The target is the bacterial thiosulfate sulfurtransferase GlpE.

Target sequence: MNDQKPFSPQDIRPAAGYAGDITPQKAWEWVHQDKALLIDVRTSAELAWVGYVPGGVHIAWKEWPGMVGNEQFDHRLEEVAPDLTRPLLFLCRSGQRSVFAAQRATALGYTAAYNILDGFEGVLDAHGHRNTVSGWRSLDLPWQQG

Starting minibinder sequence: MTKEEIIEFFEKQMTGKQLELLYSRMKNRQKMINLIYDVLEDKGEDTDDDDNGLYNELMYMLSKWLEIKNQ

This is the structural model for those sequences.
């Protein structure tokens, strides 16, 4: 995120096209309190190798080979969240795919679809690596490896 | 996929030094993930692009290796 202009670190920031961006800490708070459903939209390989959030639902946005869009995305989403008012928190690697997923959910009629800022692995650090400076895992929020 | 096919893939993508690191880091997944990013950077790949083909192929092949190692 941009740190050029310090402003209050808001837990939730509204956005155009979806309900907003939410910090990983607030996202965990909502999930832990049963206020929201966490949906991981990373590839199966990423969940298997890098780790995942226990209790979350996996609906890939794209998959290898070819990074083809998931034709089952809408159907799976409606299956796991039939109540369109239930808050949904989308998680990806660093916050890109999850914006598209939140926008898609909003287009389907979900009123509270959020993007989790920095994703699971967070931003690249000075060594070109992740899982060090930001993101769900580096904050030591609940996660597992398979 | 066979173990030989997975090994052949990594041998095509990695230098000898990187391949030595791959084998020595088998028990430390974060160091293995860091190696993947180092390989991508050395090849000039865009590590910020979630759709990067080589990144996703490397991760896929690692996941298949994990399946075999657990047998």

Every structure and effect on binding described here is a computer prediction, not a measurement.

## Trial 1

What do I33L in the binder's third helix and N56H in its fourth do together?

They are expected to help, and both are carried forward. L33 still touches target V50, and H56 still lies against target W64 and M67, while binder Y37 gains a hydrogen bond to target E121. A histidine ring may suit the tryptophan better than an amide does, but neither replacement can be credited alone.

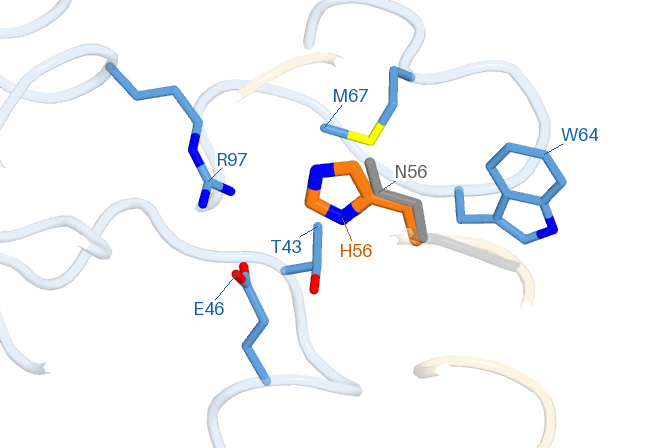
N56H is shown with the old side chain gray, the new one orange, and target T43, E46, W64, M67 and R97 blue. Dashes in these pictures mark polar contacts in a single prediction; some don't hold up in repeat predictions, and the text doesn't count them.

## Trial 2

How does the binder fare with L33R and E57K?

The calculation strongly disfavors the pair. R33 forms a salt bridge with target E121 but sits near the like charge of target R137, and binder Q30 loses its hydrogen bond to target N131. K57 touches target W64 as the glutamate did. Repulsion at position 33 is plausible, though either replacement could be responsible.

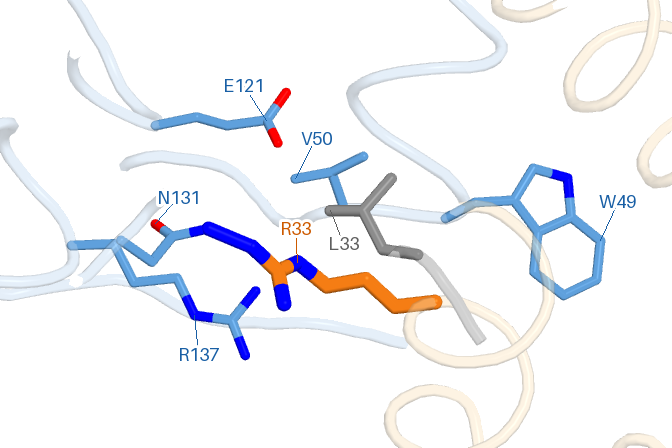
L33R is shown among target V50, E121, N131 and R137.

## Trial 3

What follows from Y55R and S63R in the fourth helix?

Together they are expected to hurt badly. Y55 hydrogen-bonds to target E46 and rests against target R93. R55 makes a salt bridge with E46 but brings positive charge close to target R93 and R97, which may outweigh it. Position 63 also shifts from target A45 to A48, so the blame cannot be divided.

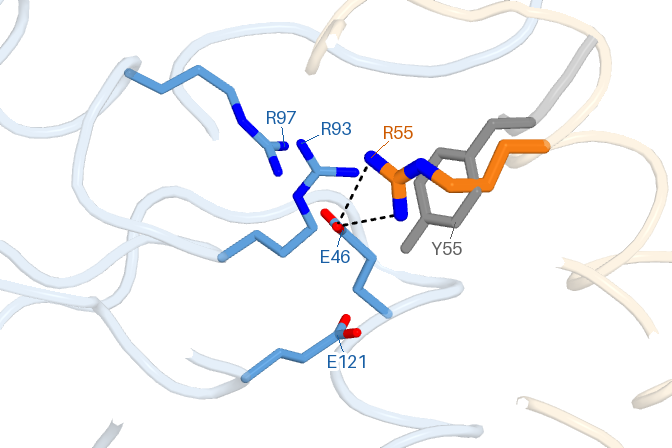
Y55R is shown with target E46, R93, R97 and E121.

## Trial 4

Does lengthening an acid in the binder's loop, D50E, matter?

The calculation is essentially indifferent, so D50 stays. The aspartate forms salt bridges with target R93 and R97. Glutamate keeps only the second, while adding hydrogen bonds along the target backbone from S94 to Q96. Binder Y37 also loses its hydrogen bond to target R93, so gains and losses may cancel.

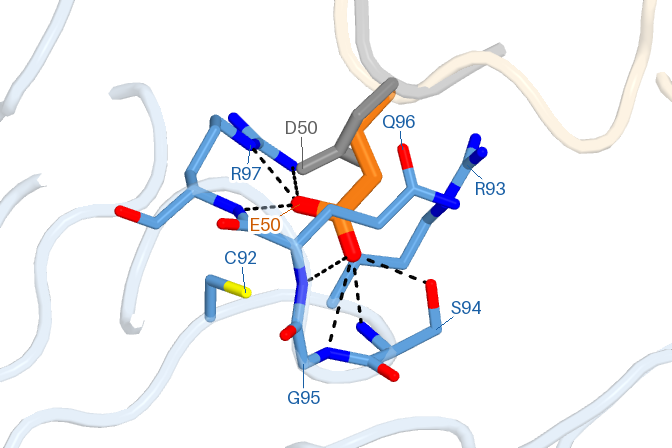
D50E is shown beside the target stretch from C92 to R97.

## Trial 5

What happens with H56E in the fourth helix?

It is strongly disfavored. H56 lies against target W64 and M67, whereas the variant cannot be placed reliably on the target. A carboxylate probably suits these nonpolar neighbors poorly, and nearby target E46 may repel it.

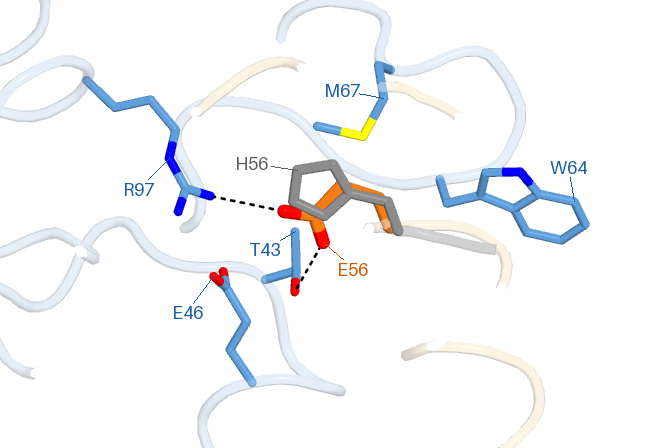
H56E is shown near target E46, W64 and M67.

## Trial 6

What does reversing a charge in the third helix, D38K, do?

It is expected to hurt greatly. D38 hydrogen-bonds to target H129, while K38 finds no lasting partner. The histidine seems to need a short hydrogen-bond acceptor here, a role lysine cannot fill.

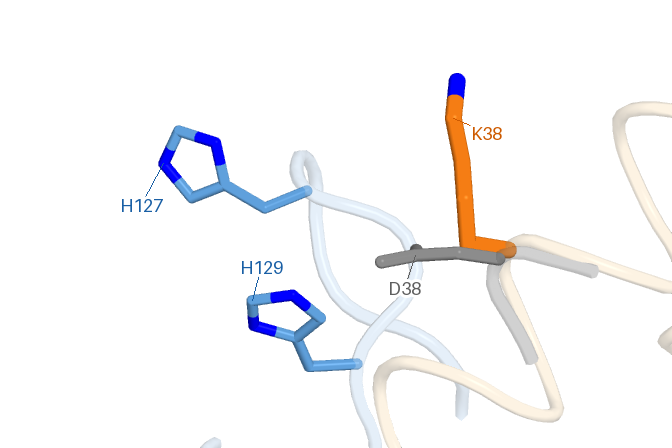
D38K is shown with target H127 and H129.

## Trial 7

How does the design respond to Y55T?

The calculation heavily disfavors it. Threonine loses the tyrosine's hydrogen bond to target E46 and its contact with target R93. Both side chains carry a hydroxyl, so the reach and flat surface of the ring are probably what count.

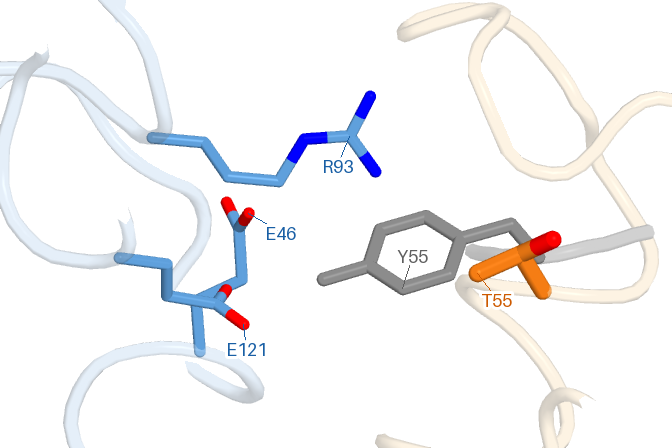
Y55T is shown with target E46, R93 and E121.

## Trial 8

What comes of combining T47I and D50E in the loop with S63A in the fourth helix?

The combination is favored, and all three join the best design so far. I47 keeps the backbone hydrogen bonds to target R93 and R130 and adds contact with target L124 and G128. E50 again bonds along the target's S94 to R97 backbone, and A63 stays against target A45. Since D50E alone was neutral, the added nonpolar contact at 47 is an attractive explanation, but it is not isolated.

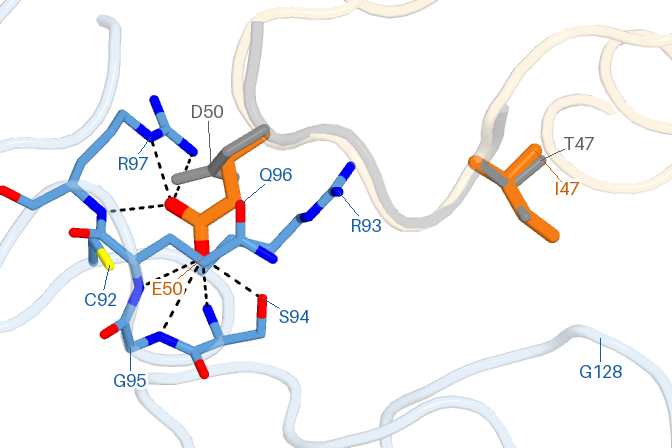
D50E and T47I are shown with target C92 to R97 and G128.

## Trial 9

What is the effect of D49T, E50G and H56M?

They are expected to hurt severely, and no dependable complex emerges. D49 only grazes the target, but E50 is hydrogen-bonded to target S94 through R97, and H56 meets target W64 and M67. Glycine removes the carboxylate and probably loosens the loop, though the other replacements may contribute.

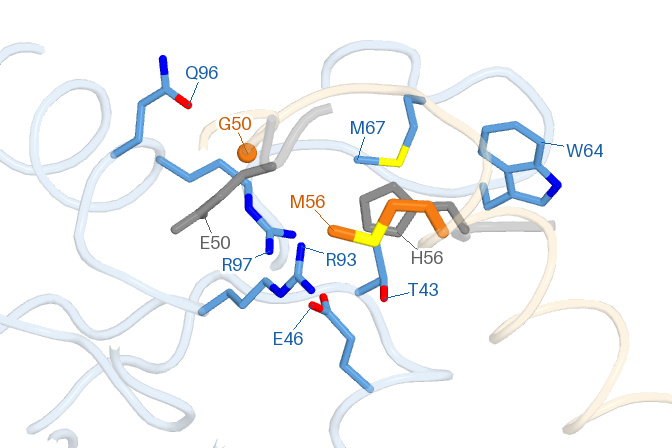
E50G and H56M are shown with target W64, M67, R93, Q96 and R97.

## Trial 10

How do E57R and L62Q, both in the fourth helix, fare?

The pair is strongly disfavored. Position 57 still touches target W64 and position 62 target W49, so the direct contacts explain little. A polar amide may cover tryptophan less well than leucine, or the charge reversal may be costly, as it could have been with E57K.

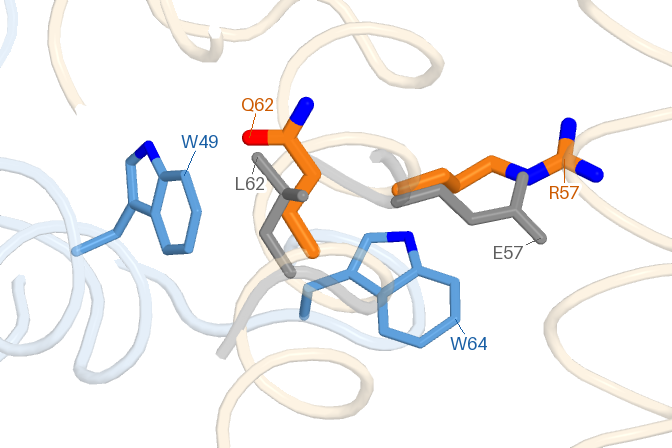
L62Q and E57R are shown with target W49 and W64.

## Trial 11

What happens when Q30Y, L33E and L62P come together?

They are expected to do great harm, leaving the binder's placement uncertain. Tyrosine replaces an amide that hydrogen-bonds to target N131 and R137, glutamate puts a charge where leucine met target V50, and proline may distort the helix facing target W49. Any of these could be responsible.

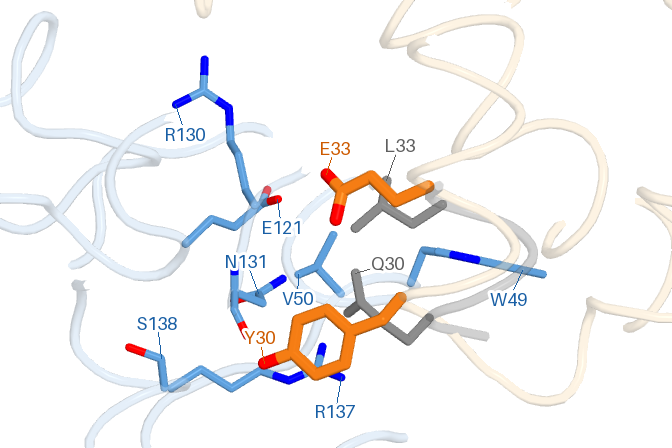
Q30Y and L33E are laid onto the earlier design's pose, near target V50, E121, N131 and R137.

## Trial 12

What do R29L, Y55R and L62M do as a set?

The calculation strongly disfavors them and yields no reliable bound arrangement. Leucine cannot reproduce R29's side-chain hydrogen bonds to the backbone of target A48 and G146, and R55 again risks repulsion from target R93. L62M looks milder beside target W49, but its share is unknown.

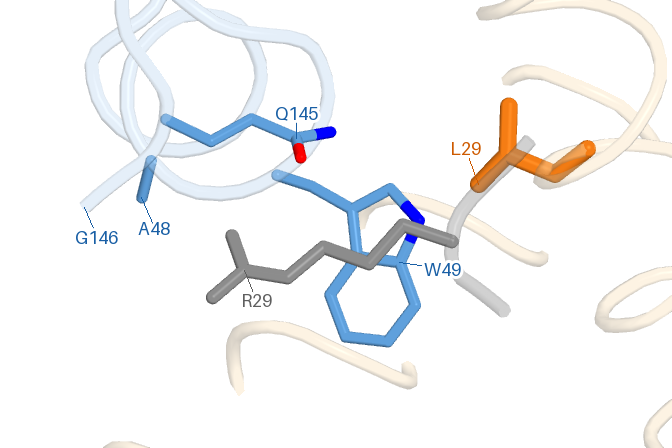
R29L is laid onto the earlier design's pose, with target A48, W49, Q145 and G146.

## Trial 13

Does D49Y in the loop make a difference?

It is expected to hurt. D49 only brushes target R93 and Q96. Y49 gains a backbone hydrogen bond to R93, while binder R29 loses one to target W49. These contacts do not clearly explain the result, but losing negative charge near the target's arginines may matter.

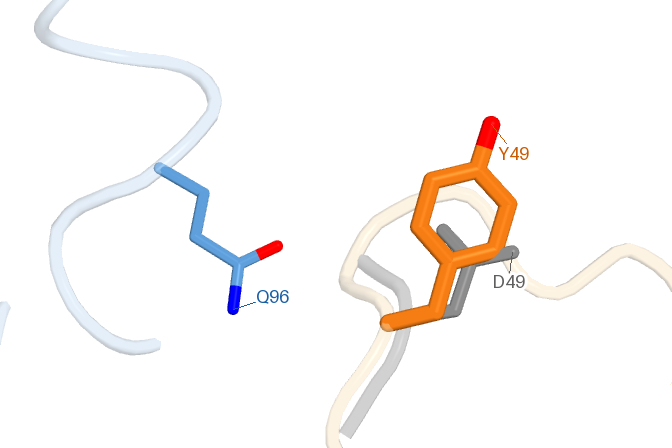
D49Y is shown beside target Q96.

## Trial 14

What does I47P do in the same loop?

It is disfavored. Proline keeps the backbone hydrogen bonds to target R93 and R130 and the contact with target L124, but no longer reaches target G128. Binder E50 also loses a backbone hydrogen bond to target Q96, suggesting that the rigid ring shifts the loop.

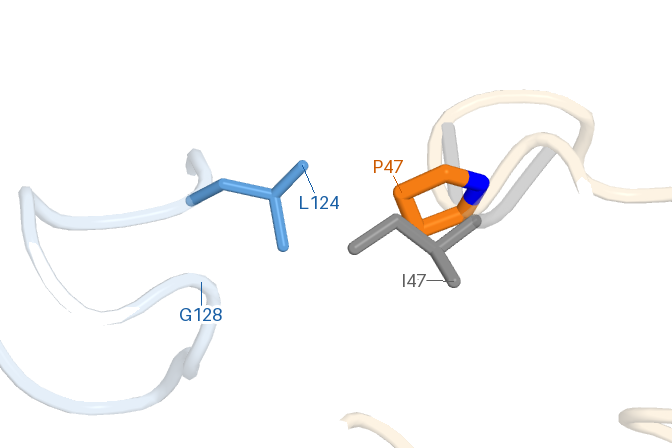
I47P is shown with target L124 and G128.

## Trial 15

How does M32V in the third helix fare?

It is expected to help and becomes part of the best design so far. Both side chains rest against target W49, so the contacts do not reveal why. Valine may offer a similar nonpolar surface with less flexibility to lose.

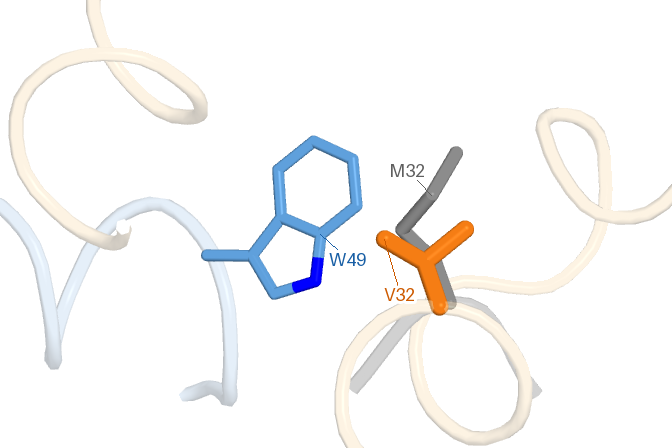
M32V is shown against target W49.

## Trial 16

What results from M26A, E41I and L62H?

The set is heavily disfavored. A26 gives up a faint contact with target W49, and I41, like the glutamate, only skims target H127. H62 still touches target W49. As with L62Q, greater polarity beside this tryptophan may be the cost, though neither trial isolates it.

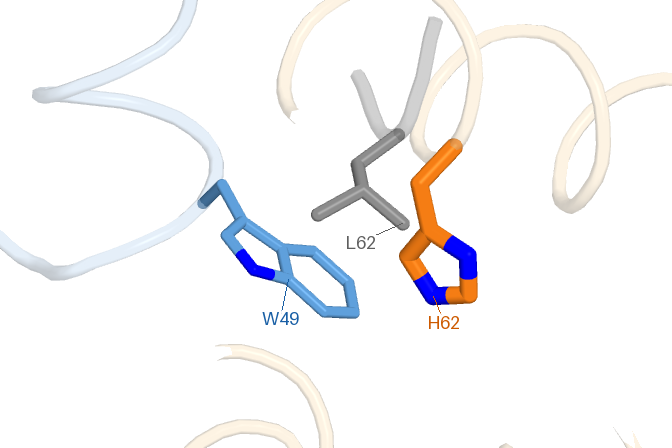
L62H is shown against target W49.

## Trial 17

What is the outcome of Y37F, A63F and L66S?

They are expected to hurt. Without its hydroxyl, F37 loses the hydrogen bonds to target E121 and R130, although its ring still lies against R130. F63 extends from target A45 to A48, and S66 offers target W49 less nonpolar surface. The changes at 37 and 66 are both plausible causes.

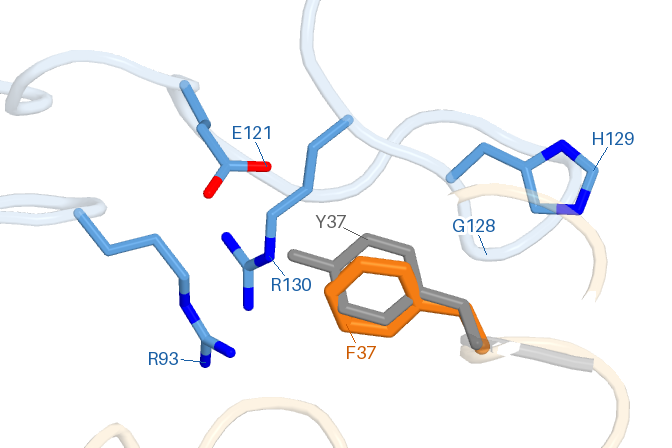
Y37F is shown with target R93, E121, H129 and R130.

## Trial 18

What does A63M do on its own?

It is predicted to be neutral, so A63 stays. Methionine reaches target S44 and A48 in addition to A45. The position appears to have room for a longer side chain without rewarding it.

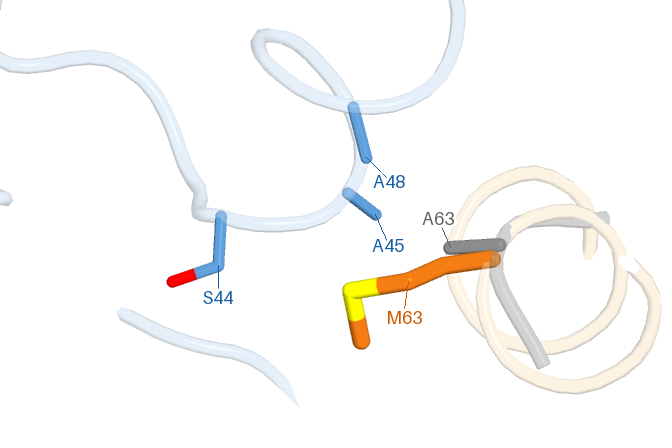
A63M is shown with target S44, A45 and A48.

## The resulting design

The best design overall comes from trial 15 and carries M32V, L33 from I33L, T47I, D50E, N56H and S63A. The calculation strongly favors it over the start and models its interface with confidence.

Final sequence: MTKEEIIEFFEKQMTGKQLELLYSRMKNRQKVLNLIYDVLEDKGEDIDDEDNGLYHELMYMLAKWLEIKNQ

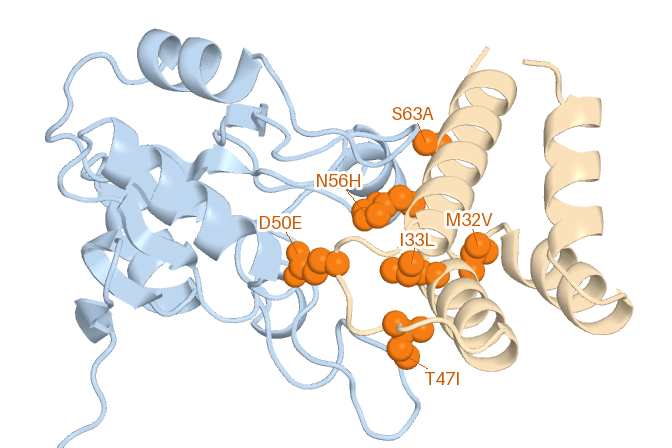
The whole final complex is shown with the target pale blue, the binder pale orange, and side chains that differ from the start as orange spheres.

## What GlpE wants from a binder

The predictions favor nonpolar cover for target W49 and V50, supplied by binder V32, L33, M59, L62 and L66, with R29 and Q30 making hydrogen bonds alongside. Single replacements support tyrosine at binder position 55 against target E46 and R93, aspartate at 38 for target H129, and histidine over glutamate at 56 beside target W64. The hydroxyl of binder Y37 is probably worth keeping too.

In the binder's loop, the favored pattern is isoleucine at 47 followed by acids at 48 to 51, facing target K62, R93, R97 and R130. Binder position 50 accepts either acid, and 63 accepts alanine or methionine.

The predictions argue against lysine at 38, proline at 47, tyrosine at 49 and threonine at 55. With less certainty, because these came in combinations, they also discourage positive charge at 33, 55 or 57, glycine at 50, and polar residues or proline at 62.